# Edits to a minibinder against a Clostridiaceae CoA-binding protein

The target, a CoA-binding protein from Clostridiaceae: MDDKWYEAEDLMEFKNWVVAGNVMEPYKYAFRIMNALFRNGYNVHGLHPLDIHEDVARNFSEIKDKVDVLNLCVNPERGIEIVKDARAHGVDKVLAQPGARSSEIEEYCRNNGMAYVEGCTLVELGKL

The starting design, a 64-residue minibinder: SLIDEFARRFERLKRDEDANGNSFLDVYVDLMRLGVRNRFSPRTRRRHKELAKEMDEVIKEFMD

Co-folded model of the target and the binder:
Amino acid sequence: MDDKWYEAEDLMEFKNWVVAGNVMEPYKYAFRIMNALFRNGYNVHGLHPLDIHEDVARNFSEIKDKVDVLNLCVNPERGIEIVKDARAHGVDKVLAQPGARSSEIEEYCRNNGMAYVEGCTLVELGKL
Amino acid sequence: SLIDEFARRFERLKRDEDANGNSFLDVYVDLMRLGVRNRFSPRTRRRHKELAKEMDEVIKEFMD
């Protein structure tokens, strides 16, 4: 898989999502994204590598449902480790939100058979 | 121009003492929606992309 075969709009057709970020803070972007996905009929789980909340997974091994897309809403230094964990658990599509993007993550995805897509879930949901 | 208006809005936001990461994300989302709703010339689309990239770098500074 040496080319991106998805646009951000194409990823919205998959139903099972993980939002990596500070998803329990009402005024954080990740919270807004997770709730917007939920309200639009997506199956969504929150993930943060720190133990921020009992209902938020720390890694992909804690998520028992199918995951189609990792939606990155963390800084790239934290994001690269989350992407590696996603790959180890068979997740092969990443949507990188503004502020979560880096050439390191993009290169990792390219070298490991993962789609890396720069986009914004709120923009895509506004199209529907 | 609409892109120039967003560029000025972004510059004012950088000087706003009360601005936070959500403030910049709100402007980013509005800018990206503008791009979805309009058929820009190639020159204007390049300027749009350049501004969006600049905002992305600032947002990164506020990201968890």

The site comprised the target's Y27–R32 segment, P98–R101 loop and C120–K127 stretch, together with a patch formed by C73–R78, N22 and H48. The binder met it with helix 2, helix 3 and its C-terminal tip. Nothing here was measured; all structures and outcomes were predicted.

Each mutant was made from the best design so far, the incumbent, and compared with it. Edits, always in the binder, were carried forward only when their mutant became the incumbent.

## Contacts around the target's P98–R101 loop

The first mutant was Y28→F + R33→K, in helix 2. Y28 had rested on target P98 and hydrogen-bonded to R101, while R33 had bonded to the backbone of target L122. With these edits, the predicted association seemed to deteriorate. F28 still met target P98 and K33 lay against target V123, but both hydrogen bonds were gone. Either loss could have been responsible.

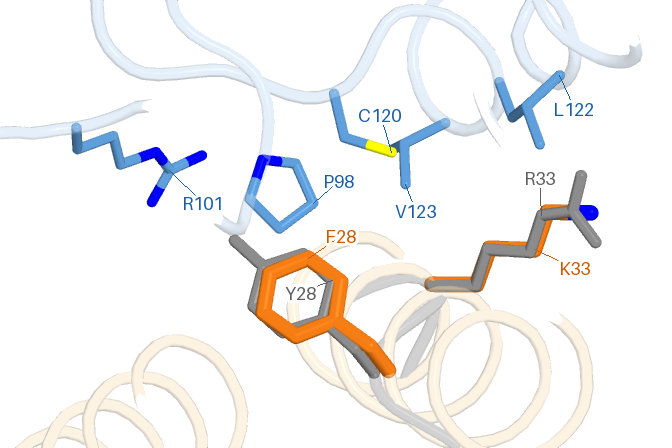
Y28→F + R33→K near target P98, R101, L122 and V123, with old side chains gray, new ones orange and target residues blue. The close-ups each come from a single predicted structure, whose polar contacts are dashed; the text follows the consensus of the predictions, so the two can differ.

In M32→G + K60→G + M63→I, the old M32 had touched target V123. K60, in helix 3, had contacted target P76 and G99 and bonded to the R101 backbone, and M63, in the tip, had covered target C73–N75 and G99. Predicted affinity, with the incumbent as reference, decreased. I63 added contacts with target Y29 and A100, but the glycines hardly reached the target. Glycine offers no side chain and tends to loosen helices, which may have outweighed those gains.

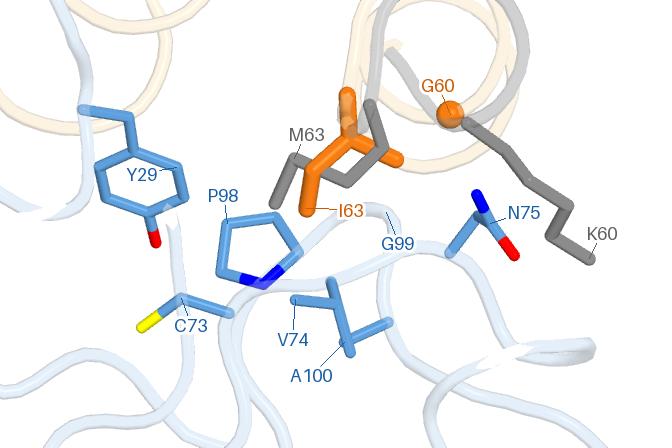
M63→I and K60→G with target Y29, C73–N75 and P98–A100.

## Helix 2 and its surroundings

N22→E + L25→Y altered the start of helix 2, where binder N22 had bonded to the backbone of target Y27 and L25 had leaned on target Y29. The modelled interaction gained strength, and this mutant became the incumbent. E22 formed a salt bridge with target K28, while Y25 spanned target Y29 and P98 and hydrogen-bonded to Q97. Binder D26 and V29 also engaged target Y29. Charge pairing and broader packing both plausibly contributed.

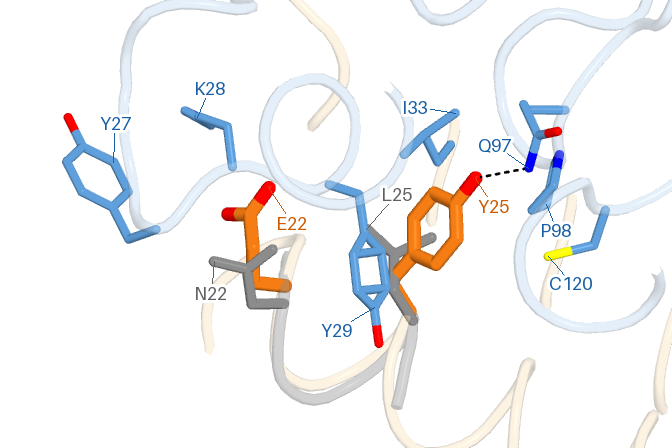
L25→Y and N22→E with target Y27, K28, Y29, Q97 and P98.

N20→D + R47→E changed a loop residue and a helix 3 residue, neither in lasting contact with the target. Computed scoring placed the mutant above the incumbent, which it replaced. The new residues made no persistent contacts either, so contacts did not explain the gain. Added negative charge may have suited the site's lysines and arginines at a distance.

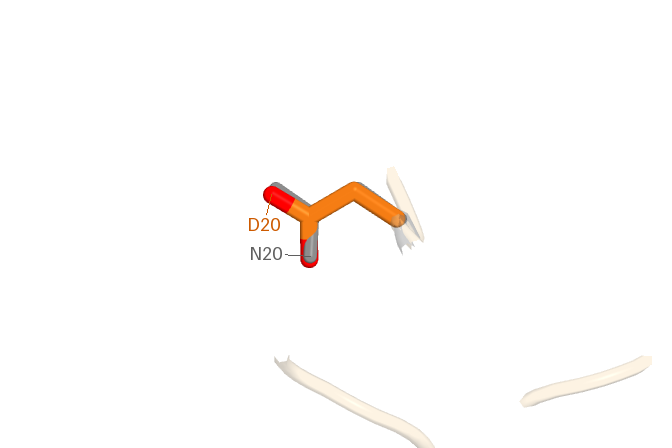
N20→D, with no target residue near enough to be drawn.

Y28→L + V29→I replaced the tyrosine that met target P98 and R101 and the valine beside target Y29. Our model estimated that the pair diminished binding. I29 reached target C120 and V123 as well as Y29, while L28 stayed on target P98 without bonding to R101. As with phenylalanine, the missing hydroxyl was a possible cause.

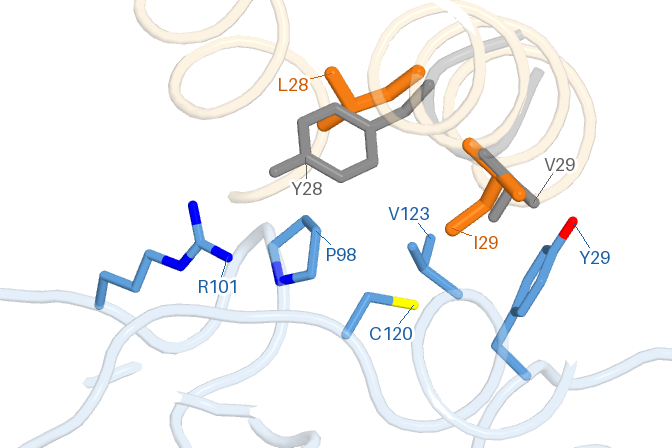
V29→I and Y28→L with target Y29, P98, R101, C120 and V123.

Next came Y25→H + D26→L + D56→F. Y25 had contacted target Y29, Q97 and P98, and D26 had bonded to target Y29 and paired with R32. D56, in helix 3, had touched target P98, bonded to the G99 backbone and paired with R101. In the prediction, this mutant seemed to bind far less strongly than the incumbent. It could not be placed reliably, leaving its contacts unknown, but replacing salt-bridging carboxylates with hydrophobic groups was probably costly.

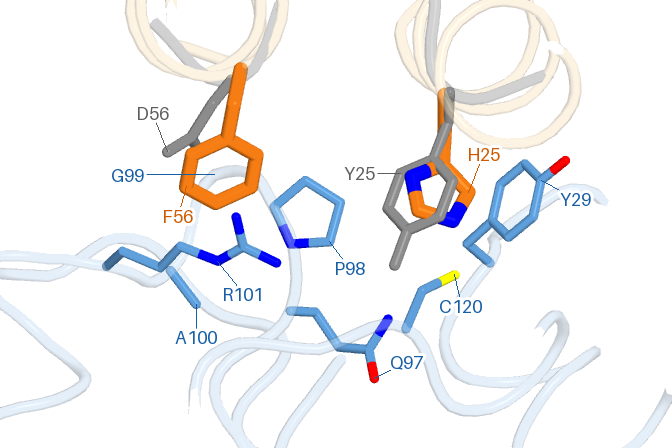
Y25→H and D56→F laid onto the incumbent's pose, with target Y29 and Q97–R101.

## The C-terminal tip and the face of helix 2

In R33→F + D64→T, the old R33 had only grazed target L122 and V123. D64 had hydrogen-bonded to target N22, H48 and N75 and formed a salt bridge with R78. With these edits, the modelled association appeared to weaken. F33 settled against target V123 and G126. T64 kept bonds to target N22 and N75 but lost H48, and its backbone bonded to R78 in place of the salt bridge. The extra packing perhaps could not repay the lost charge.

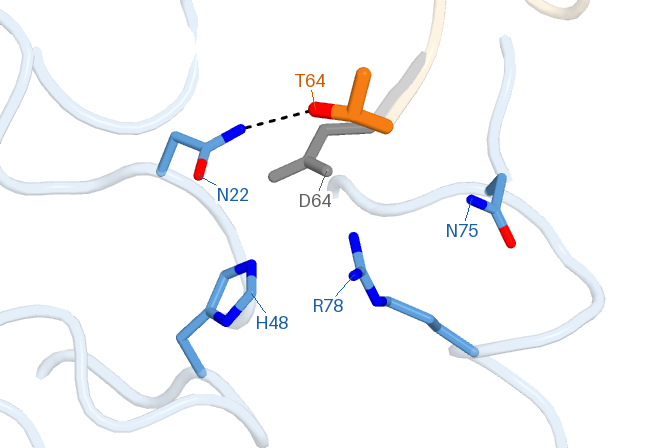
D64→T with target N22, H48, N75 and R78.

E22→Y + Y28→W + K60→E involved both contacting helices. E22 had paired with target K28 and bonded to the Y29 backbone, Y28 had met target P98 and R101, and K60 had met target P76, G99 and R101. Expected affinity fell sharply relative to the incumbent, and no dependable pose emerged. Removal of the salt bridge, the bulk of tryptophan and the charge reversal were all candidate causes.

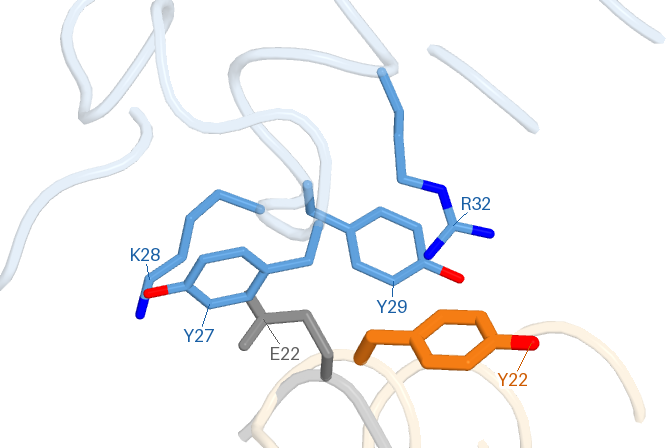
E22→Y laid onto the incumbent's pose, with target Y27, K28, Y29 and R32.

Y25→A + M63→I exchanged the ring lying across target Y29 and P98 and the methionine over target C73–N75 and G99. The predicted interaction lost much of the incumbent's strength. I63 retained the methionine's partners, whereas A25 touched only target Y29, losing P98 and the bond to Q97. Binder D26 also stopped packing against target Y29. Alanine may have been too small, although a poor fit of the branched isoleucine could not be excluded.

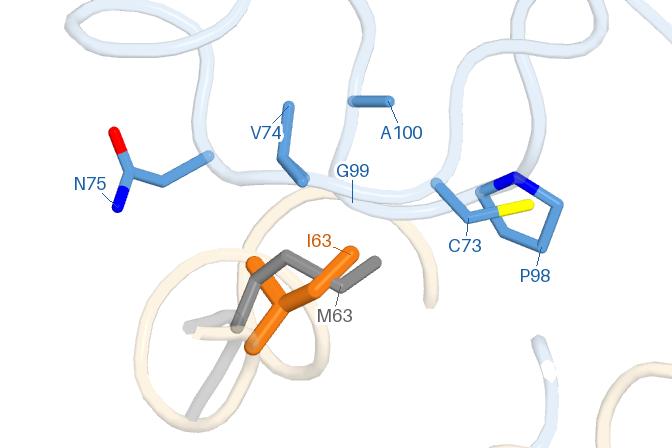
M63→I with target C73–N75 and P98–A100.

Before Y28→V + D64→L, Y28 had engaged target P98 and R101, and D64 had engaged target N22, H48, N75 and R78. Computed scoring put this mutant far below the incumbent. Its position on the target was uncertain. Neither new side chain can form hydrogen bonds, so polar attachments were probably lost in separate parts of the interface.

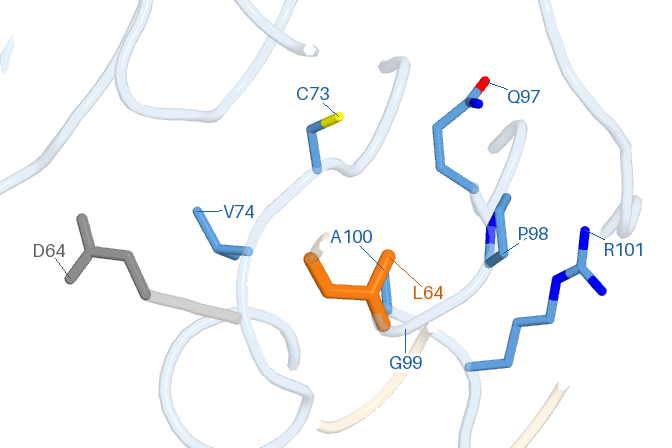
D64→L laid onto the incumbent's pose, with target C73, V74 and Q97–R101.

D26→T + D64→S put small hydroxyl side chains in place of the aspartates paired with target R32 and R78, respectively. The model estimated that binding declined. T26 scarcely reached target R32, and S64 bonded to target N22 and N75 but no longer to H48 or R78. The salt bridge from binder E22 to target K28 also disappeared. Polarity without charge was apparently a poor substitute opposite these arginines.

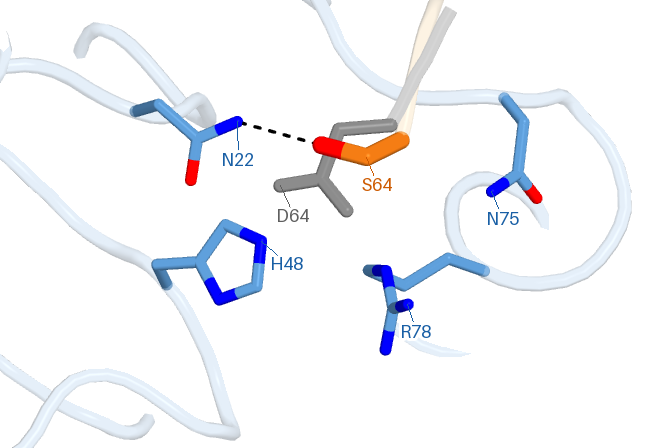
D64→S with target N22, H48, N75 and R78.

K60→F + M63→W introduced aromatic rings where flexible chains had covered target C73–P76 and G99. The mutant seemed, by prediction, to bind much less strongly than the incumbent. Both rings kept the earlier packing partners, but F60 made no bond to the target R101 backbone, and binder D64 lost its backbone-to-backbone bond with target N75. The added bulk may have displaced the tip.

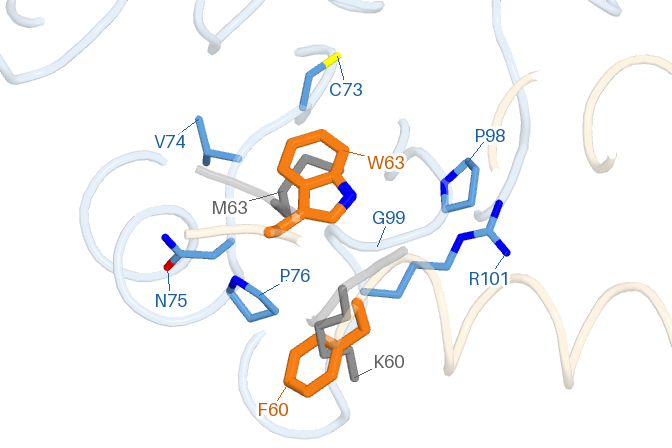
M63→W and K60→F with target C73–P76, G99 and R101.

## The start of helix 2

In S23→D + Y25→E + M55→I, only Y25 had made sustained contacts, with target Y29, Q97 and P98. With these edits, the predicted association seemed to improve, and the mutant became the incumbent. E25 kept only target Y29, and neither D23 nor I55 had a steady partner. Binder E22 shifted its packing from target Y29 to Y27, and binder M32 regained target V123. The contacts did not readily explain the gain, which may have reflected added negative charge or better packing within the binder. A ring at position 25 was evidently dispensable here.

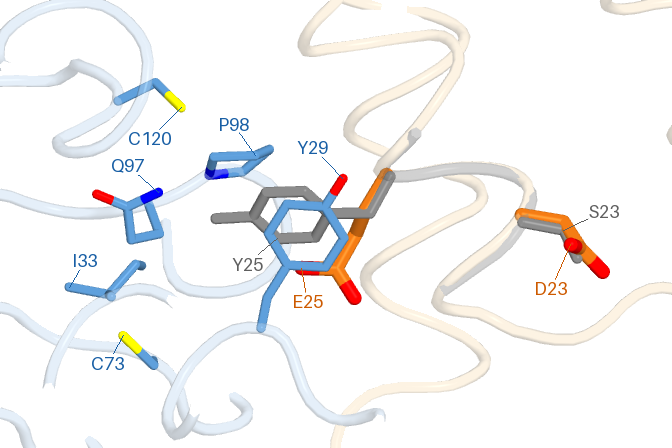
Y25→E and S23→D with target Y29, Q97 and P98.

E22→P + D26→M replaced the acids paired with target K28 and R32, the second of which had also bonded to target Y29. Computed affinity, against the new incumbent, decreased greatly. P22 merely brushed target Y27, as M26 did target R32. Loss of both salt bridges was the likely reason, and proline may also have altered the start of the helix.

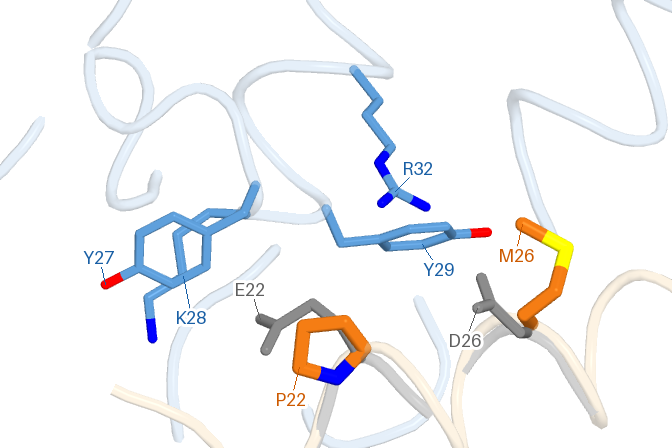
E22→P + D26→M with target Y27, K28, Y29 and R32.

## The C-terminal ends of helices 2 and 3

In K60→I + D64→N, the old K60 had contacted target P76, G99 and the R101 backbone, and D64 had engaged target N22, N75 and R78. The modelled interaction lost strength against the incumbent. I60 touched only target G99, and N64 kept only the backbone-to-backbone bond with target N75. Asparagine resembles aspartate in shape, which suggested a role for charge, though isoleucine's shorter reach could also have mattered.

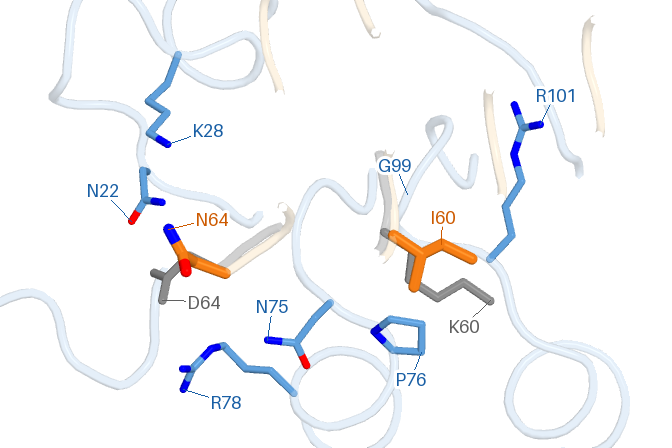
D64→N and K60→I with target N22, N75, P76, R78, G99 and R101.

For R33→L + V36→I + K60→R, the old R33 had skimmed target L122 and V123, V36 had rested on target K127, and K60 had met target P76, G99 and R101. Scoring of the predicted complex placed it below the incumbent. L33 lay against target V123 and I36 kept target K127. R60 preserved the lysine's packing but not its bond to the target R101 backbone, so positive charge alone may not have sufficed there.

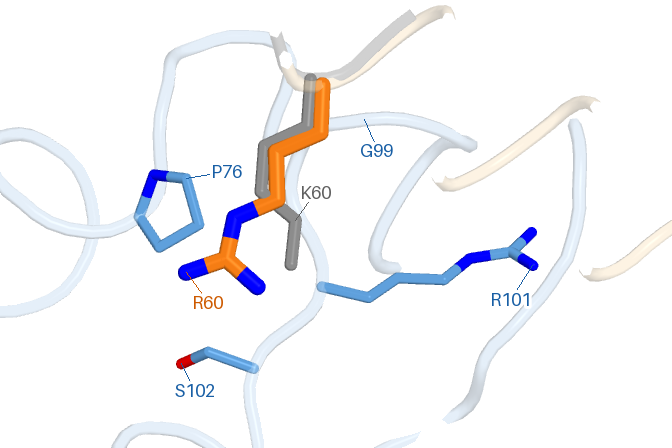
K60→R with target P76, G99, R101 and S102.

## The whole interface

The best design carried N20→D + N22→E + S23→D + L25→E + R47→E + M55→I. It was predicted to bind far better than the starting design, and its interface was modelled with confidence.

Its sequence: SLIDEFARRFERLKRDEDADGEDFEDVYVDLMRLGVRNRFSPRTRREHKELAKEIDEVIKEFMD

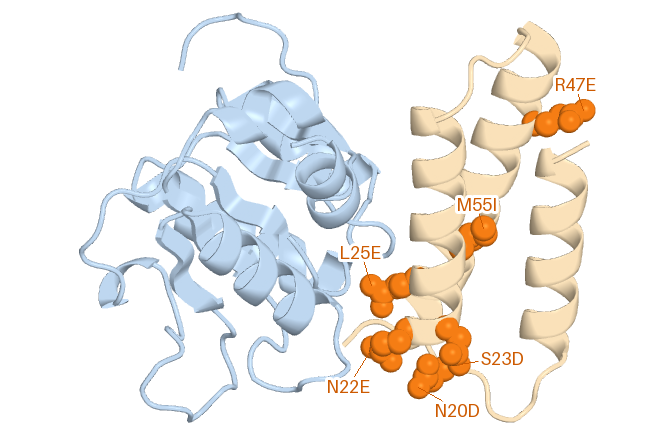
The final complex, with the target pale blue, the binder pale orange and side chains that differ from the start as orange spheres.

The predictions favored an acidic binder, with E22, D26, D56 and D64 facing target K28, R32, R101 and R78, respectively. Acids outside the contact surface, at binder positions 20, 23 and 47, also accompanied gains. Favored designs kept binder Y28 and K60, each combining packing with a hydrogen bond to target R101, and the nonpolar contacts of binder V29, M32, V36, I59 and M63. Binder position 25 accepted tyrosine or glutamate against target Y29.

The predictions disfavored mutants that neutralized the salt-bridging acids, replaced Y28 or K60, cut position 25 down to alanine, or put a branched or bulky residue at position 63. Because edits always came in groups, these preferences for single positions remained inferences. Overall, the predictions favored keeping salt bridges and hydrogen bonds over trading them for more hydrophobic contact.